A glutamate at the end of a helix, flanked by two arginines, marks this site on the B12-binding domain of dimethylamine corrinoid protein 2 from Methanosarcina acetivorans. The binder was an antibody Fv. All structures and binding changes were computed by a model, and none was measured.

Target: LGVIVNGTVEGDVHDIGKSIVSTMLQSAGFEVHDIGRDVPIKNFVEKAKEVNADMIGLSALMTTTMQGQRDVIELLKEEGMRERVKVMVGGAPATQAWADKIGADCYAENASEAVAKAKELLLGK

Starting design: VH: QVQLVQSGAEVKKPGASVKVSCKAFGYTFTSYAIHWVRQAPGQGLEWVGWIAPKRGTTRYAQKFQGRVTMTRDTSISTAYMELSRLRSDDTAVYYCARQDDSARSTTWSWGQGTMVTVSS VL: DIQMTQSPSSVSASVGDRVTIACQASQYVREFVNWYQQRPGKAPQLLIYKASNLQSGVPSRFSGSGSGTDFTLTINSLQPEDFATYYCQQYNQDPFTFGGGTKLEIK

Backbone model:
Amino acid sequence: LGVIVNGTVEGDVHDIGKSIVSTMLQSAGFEVHDIGRDVPIKNFVEKAKEVNADMIGLSALMTTTMQGQRDVIELLKEEGMRERVKVMVGGAPATQAWADKIGADCYAENASEAVAKAKELLLGK
Amino acid sequence: QVQLVQSGAEVKKPGASVKVSCKAFGYTFTSYAIHWVRQAPGQGLEWVGWIAPKRGTTRYAQKFQGRVTMTRDTSISTAYMELSRLRSDDTAVYYCARQDDSARSTTWSWGQGTMVTVSS
Amino acid sequence: DIQMTQSPSSVSASVGDRVTIACQASQYVREFVNWYQQRPGKAPQLLIYKASNLQSGVPSRFSGSGSGTDFTLTINSLQPEDFATYYCQQYNQDPFTFGGGTKLEIK
Repeated sequence: LGVIVNGTVEGDVHDIGKSIVSTMLQSAGFEVHDIGRDVPIKNFVEKAKEVNADMIGLSALMTTTMQGQRDVIELLKEEGMRERVKVMVGGAPATQAWADKIGADCYAENASEAVAKAKELLLGK
Repeated sequence: QVQLVQSGAEVKKPGASVKVSCKAFGYTFTSYAIHWVRQAPGQGLEWVGWIAPKRGTTRYAQKFQGRVTMTRDTSISTAYMELSRLRSDDTAVYYCARQDDSARSTTWSWGQGTMVTVSS
Repeated sequence: DIQMTQSPSSVSASVGDRVTIACQASQYVREFVNWYQQRPGKAPQLLIYKASNLQSGVPSRFSGSGSGTDFTLTINSLQPEDFATYYCQQYNQDPFTFGGGTKLEIK
């Protein structure tokens, strides 16, 4: 259906919420590549290219690590992939305002919303 | 306004190399990929490869792998394409193009082209 | 590599005619196809991005459609300046391959 790379950004070791999102996306029928936590910025983009991902999910649970979400978006632009890959951001300090500021495609407050937003963006709903 | 200005026409002998430059104006050079595309006389467009200028990451079409090298000098906002072991069928106009890639659109801005003629 | 097969290779048409140009990808490319116009001696110019989106400054007589593998460019009510060569290009994955071109000539 759609291919999603999901992980927690570099410097952030939180894993439980991200793993729940991955599980729910898998249950909804997406091909999910959960690359873990404390994931270097370049690894998101490298994995997305390797699997021809439709979406990257970026979790950050601390305000100090939220910059990693912006950094992935910037790297996608630099490599000419930004239009081809949707970006979802999440985590407690992230907000819709933050998502808009960094140019993400959506913000998801919880795992149920992540599934709904992924369907909307990737399936046209 | 975005502008890409390429170096002048070149005439080369078979077996030589050519290095074409592409100087960028009107945008942040390191933020966007530069593609190289060629067009032999009377023929269609052929993608040669791209470079991401910030990190210098490159990708080449398989046909050119081993003969093409793409580089850049970020201090003067200039990308380069060098093609070695030239043959007569490398005669073409070589274009550089910037891919302005965003969440909602992709725009391509092209240089004026550089004619490279390979003749004995 | 993804092949882009463009048809027809040439077409003769009159000012005011409607022309449709087809492009078929050898693999699924979602909607990531661009269309370009190239006038003799000039660099290509983008007309349509992401299959159907008109580039700023391009006249509304140009339109694009399609997704997956089958794409079309339509020119309604041809004008003298539209006689040129047209190319499709996929950018779903590297290498970003072009169609063979369609030369639009005055009849």

Numbering is sequential along each chain. Binder residues are marked VH or VL, and unmarked residues are the target's. Initially, that glutamate, E83, hydrogen-bonded with VH CDR3 and VL Y91, while R84 lay against VL aromatic rings. VH CDR2 covered L75, E78 and E79.

## Step 1

VH S102→G was paired with VL Q93→E. The serine shared a backbone hydrogen bond with E83, and the glutamine grazed N52 and R84. The predicted effect on binding was strongly negative. No reliable pose emerged, though glycine may have loosened the loop.

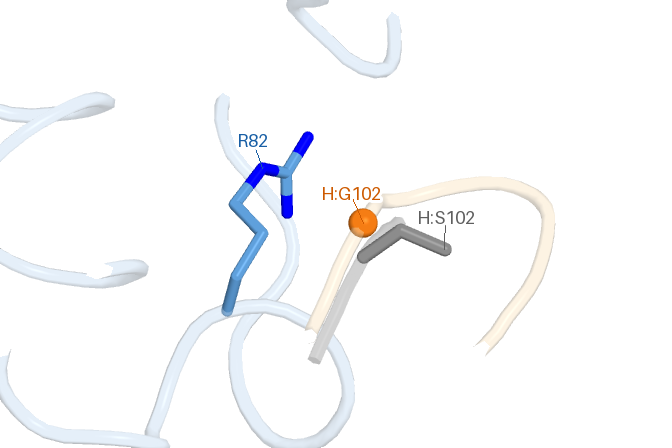
VH S102→G near target R82, with the old side chain gray, the new residue orange and the target blue. Only one of the repeated predictions is pictured each time, with dashes for its possible hydrogen bonds; a bond that most other predictions lack is treated as absent in the text.

## Step 2

VH D101→V removed an aspartate hydrogen-bonded to the backbone of M81, R82 and E83, and VH T106→I removed a threonine bonded to E83. Against the starting design, the variant ranked far lower for predicted binding. It could not be placed confidently, perhaps because neither new side chain can hydrogen-bond.

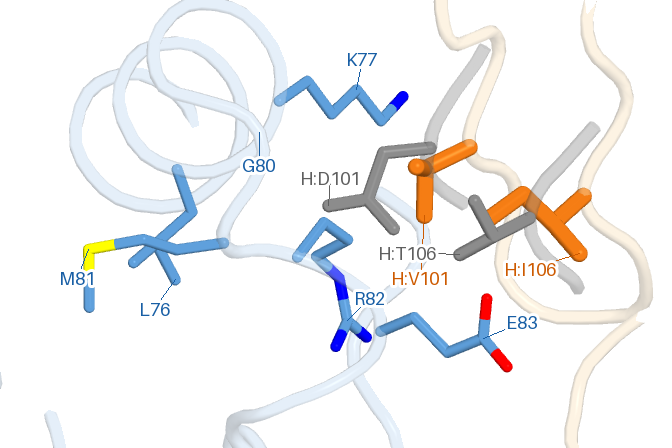
VH D101→V and T106→I near target G80 through E83.

## Step 3

VL R30→K and VL N92→D replaced two hydrogen-bond partners of R84, the first also salt-bridged to D54. Swapped into the starting design, they boosted predicted binding and were carried forward. The lysine kept the salt bridge, and both new residues hydrogen-bonded to N52. Engaging this loop may have helped, although neither substitution was tested alone.

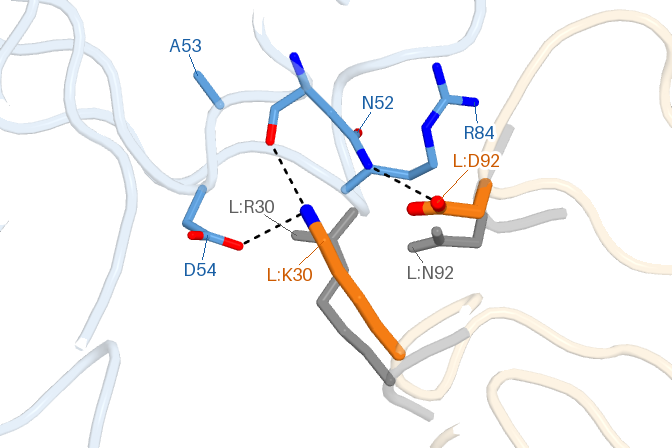
VL R30→K and N92→D near target N52, D54 and R84.

## Step 4

VH R55→W accompanied VL K30→R. The VH arginine lay against L75 and paired with E78, while the lysine engaged N52 and D54. In silico, this looked like a major downgrade. The pose was uncertain, but bulky, neutral tryptophan could not have kept the E78 salt bridge.

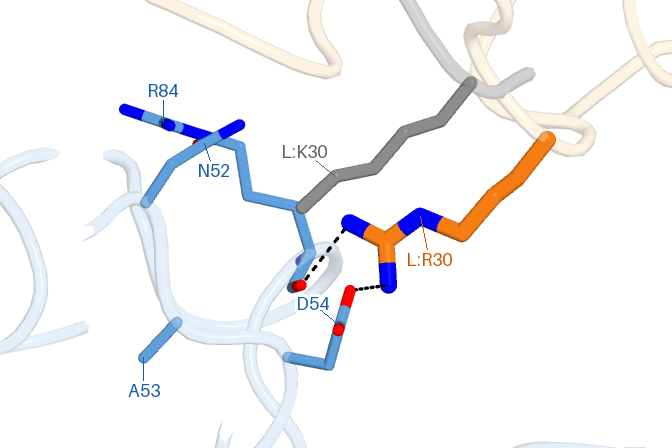
VL K30→R near target N52, D54 and R84.

## Step 5

VH D101→V was combined with VH A103→P. The aspartate held the backbone around R82, and the alanine brushed R82, E83, K86 and D105. The computed effect was strongly negative. No dependable complex resulted, and proline may have distorted a loop already missing hydrogen bonds.

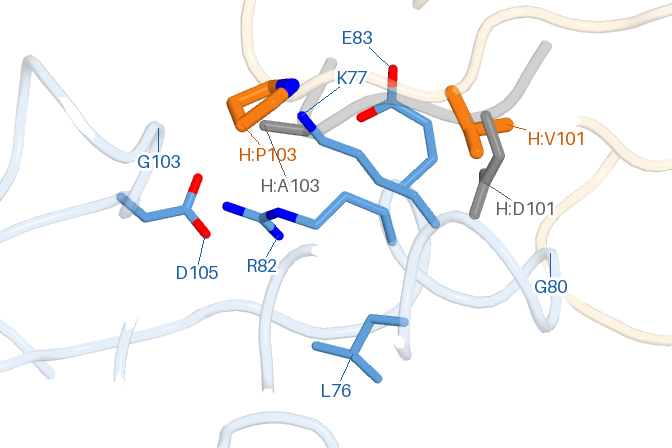
VH D101→V and A103→P near target G80, R82, E83 and D105.

## Step 6

VH D101→V replaced the same backbone-binding aspartate, while VH R104→D replaced an arginine that grazed E83. Benchmarked against the best design so far, the variant ranked far lower for predicted binding. Its placement was unresolved. Suspicion fell on the recurring valine, though it was never isolated.

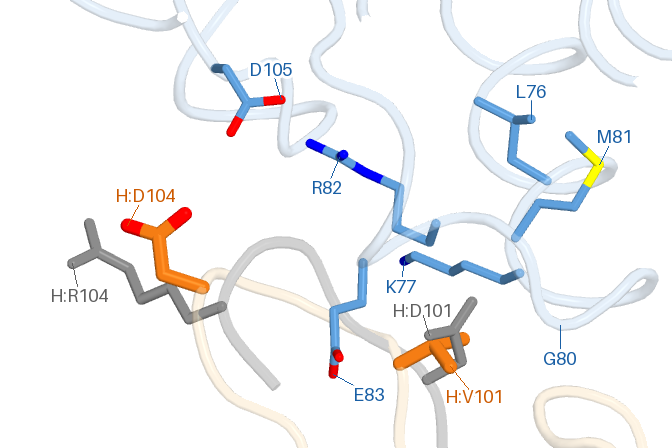
VH D101→V and R104→D near target R82, E83 and D105.

## Step 7

VH A33→Y came with VL Y91→N. The alanine skimmed K77, E78 and G80, and VL Y91 packed against and hydrogen-bonded to E83 and R84. Together they severely impaired modelled binding. With no trustworthy pose, crowding by the new ring and loss of the old one were both plausible causes.

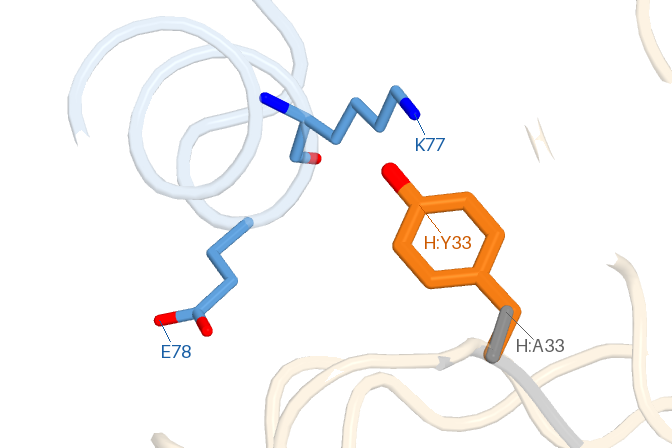
VH A33→Y near target K77 and E78, with the old binder laid onto the new pose.

## Step 8

VH R104→S and VL K50→E removed two positive charges near E83. The arginine scarcely reached it, whereas the lysine rested on it, close to K86. Computationally, this looked like a large downgrade. The geometry was uncertain, but a glutamate beside E83 might have been repelled.

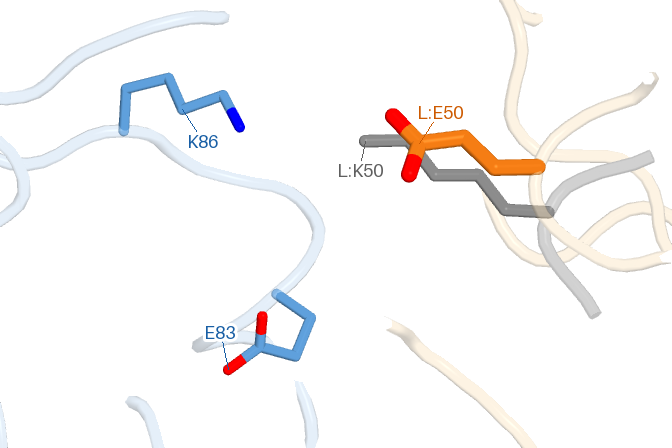
VL K50→E near target E83 and K86.

## Step 9

VH T30→K altered a marginal contact with E78, and VH T106→P replaced a residue bonded to E83 through backbone and side chain. The predicted effect was sharply negative. No confident placement followed, possibly because proline has neither a hydroxyl nor a backbone NH.

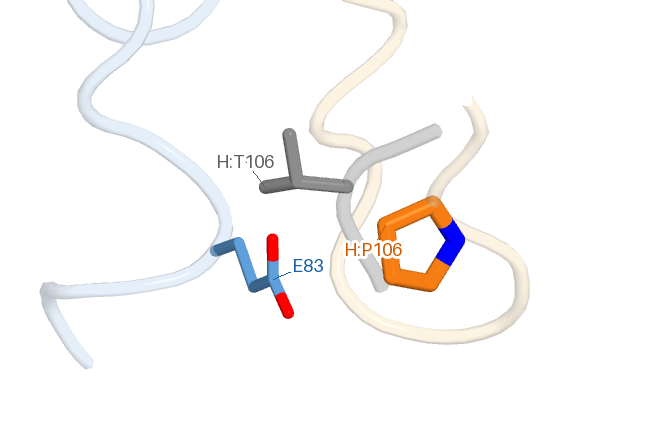
VH T106→P near target E83.

## Step 10

VH S102→G and VL D92→T replaced hydrogen-bond partners of the E83 backbone and N52, respectively. The variant ranked lower for predicted binding than the best design so far. Glycine only brushed R82 and E83, and the threonine's backbone bonded to R84. Losing the earlier bonds may have outweighed this gain and the separation of VH R59 from like-charged K49.

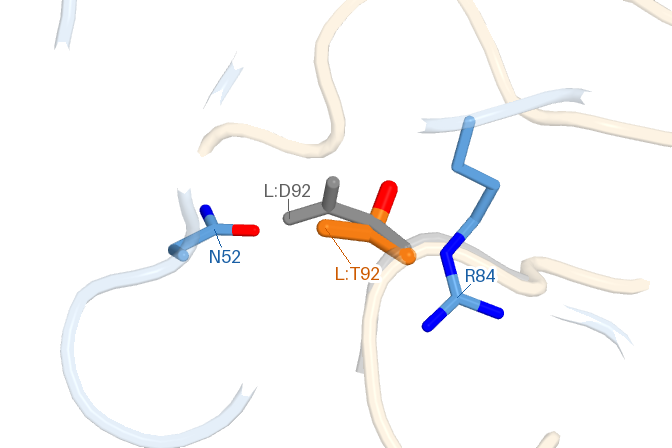
VL D92→T near target N52 and R84.

## Step 11

VH D101→T replaced the backbone-binding aspartate, and VL D94→E lengthened a side chain that hardly reached K49. Swapped in, the pair slightly boosted predicted binding and was kept. The glutamate formed a salt bridge with K49. Threonine still lay against G80 but lacked the aspartate's hydrogen bonds, and VH A52 lost its packing with E78. The new bridge, and one less acid near E83, may have narrowly offset these losses.

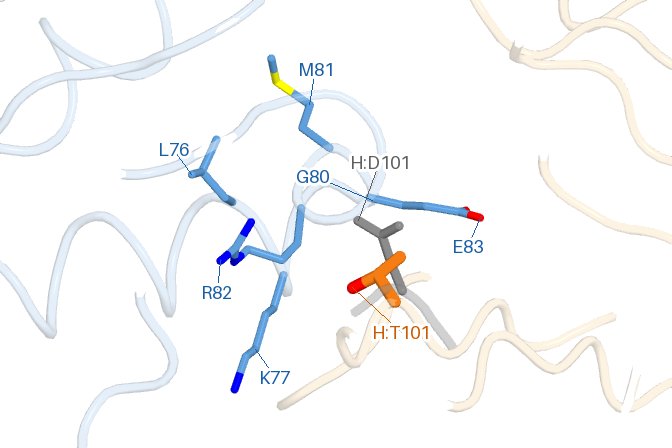
VH D101→T near target G80 through E83.

## Step 12

VH T57→S changed a residue grazing E79, and VH R59→W removed a positive charge near K49. In silico, the pair looked like a severe downgrade. No reliable pose formed, and the earlier contacts did not explain why.

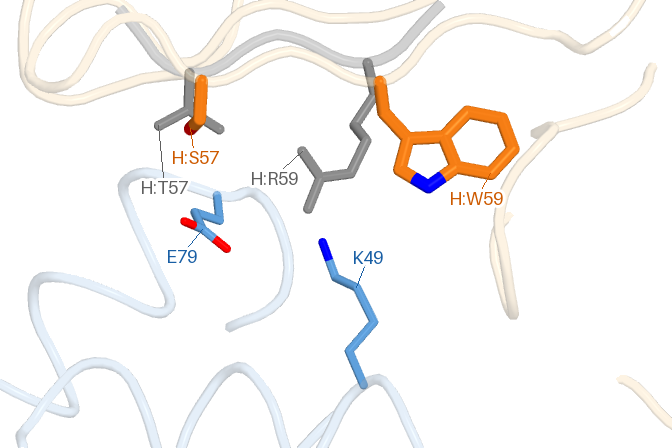
VH T57→S and R59→W near target K49 and E79.

## Step 13

VH T101→Y and VH T106→I replaced threonines that packed against G80 and hydrogen-bonded to E83, respectively. The modelled effect was strongly negative. The complex was poorly defined, but tyrosine may have been too large, and isoleucine offered E83 no hydroxyl.

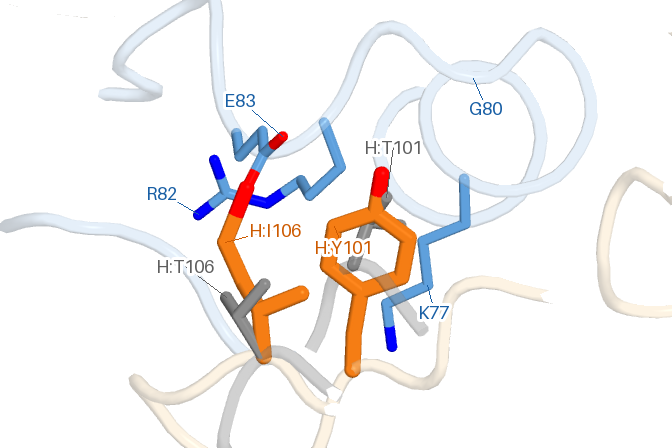
VH T101→Y and T106→I near target G80 and E83, with the old binder laid onto the new pose.

## Step 14

VH I34→M changed a residue without steady target contact, and VL D92→N restored the original residue at a position bonded to N52. Against the best design so far, the variant ranked higher for predicted binding, and both were retained. Asparagine kept the N52 bond, while methionine made no steady contact. VH A33 gained a backbone hydrogen bond with E78, and VH T101 lost its packing against G80. Methionine may have shifted its loop from within, but the two contributions were not separated.

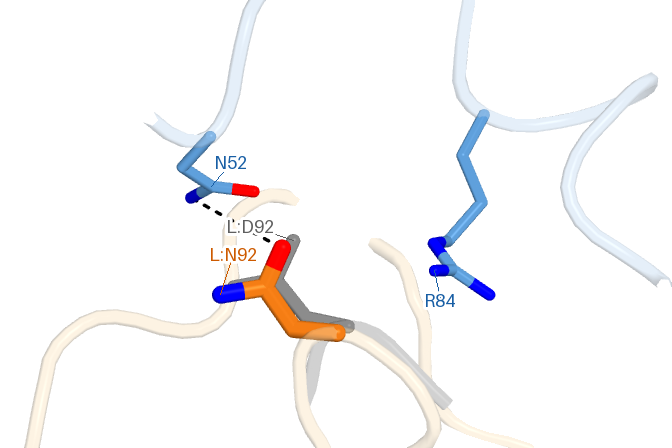
VL D92→N near target N52 and R84.

## Step 15

VH R104→D replaced an arginine now lacking steady contact, and VH S105→T a serine grazing E83. The swap left predicted binding about the same and was not kept. The aspartate bridged to K86 but approached like-charged D105. VH T101 regained G80, while VH A33, VH T106 and VL N92 lost hydrogen bonds, so gains and losses probably cancelled.

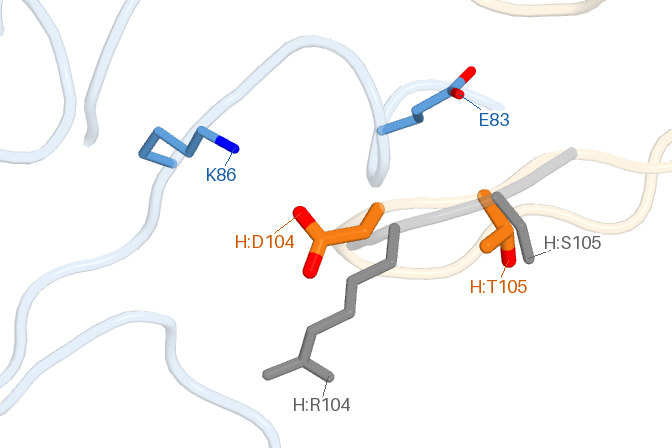
VH R104→D and S105→T near target E83 and K86.

## Step 16

VH Q99→S shortened a side chain bonded to the G80 backbone, and VL F32→Y added a hydroxyl to a ring against R84. Computationally, this looked like a major downgrade. No pose was dependable, but serine may have fallen short of G80, or tyrosine crowded R84.

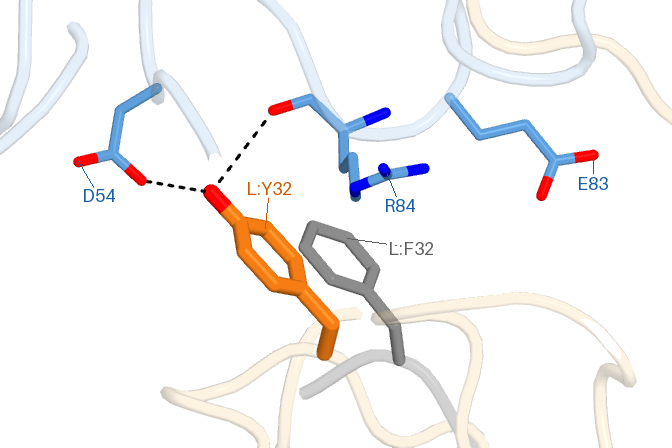
VL F32→Y near target D54, E83 and R84.

## Final design

The best design came from step 14 and carried VH I34→M, VH D101→T, VL R30→K and VL D94→E. Its predicted binding ranked far above the start, with moderate confidence in the interface.

Final design: VH: QVQLVQSGAEVKKPGASVKVSCKAFGYTFTSYAMHWVRQAPGQGLEWVGWIAPKRGTTRYAQKFQGRVTMTRDTSISTAYMELSRLRSDDTAVYYCARQDTSARSTTWSWGQGTMVTVSS VL: DIQMTQSPSSVSASVGDRVTIACQASQYVKEFVNWYQQRPGKAPQLLIYKASNLQSGVPSRFSGSGSGTDFTLTINSLQPEDFATYYCQQYNQEPFTFGGGTKLEIK

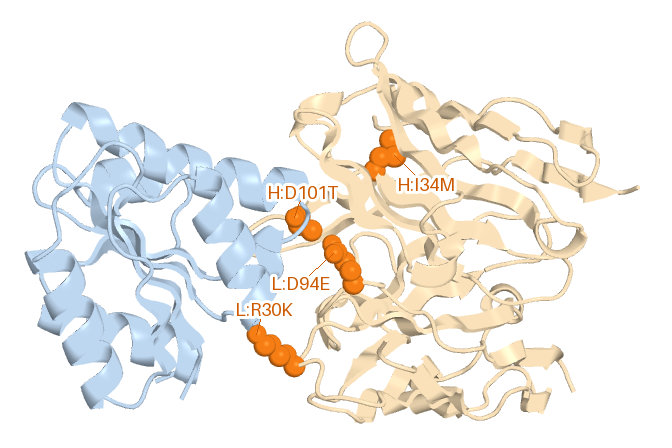
The final complex, with the target pale blue, the binder pale orange and side chains that differ from the start as orange spheres.

The predictions favored hydrogen-bonding side chains at VH T106 and VL Y91 for E83, aromatic rings at VL F32 and VL Y91 against R84, and a long amide at VH Q99 for the G80 backbone. VH W50 covered E79, small VH A33 met the E78 backbone, and polar VL N92 engaged N52. Complementary charges surrounded this core: VH K54 and VH R55 for E78, VL K30 for D54, and VL E94 for K49.

Although substitutions were only tested in pairs, the predictions argued against valine or tyrosine at VH 101, glycine at VH 102, and isoleucine or proline at VH 106. More tentatively, they disfavored new aromatic bulk at VH 33, 55 or 59, and an acid at VL 50 beside E83.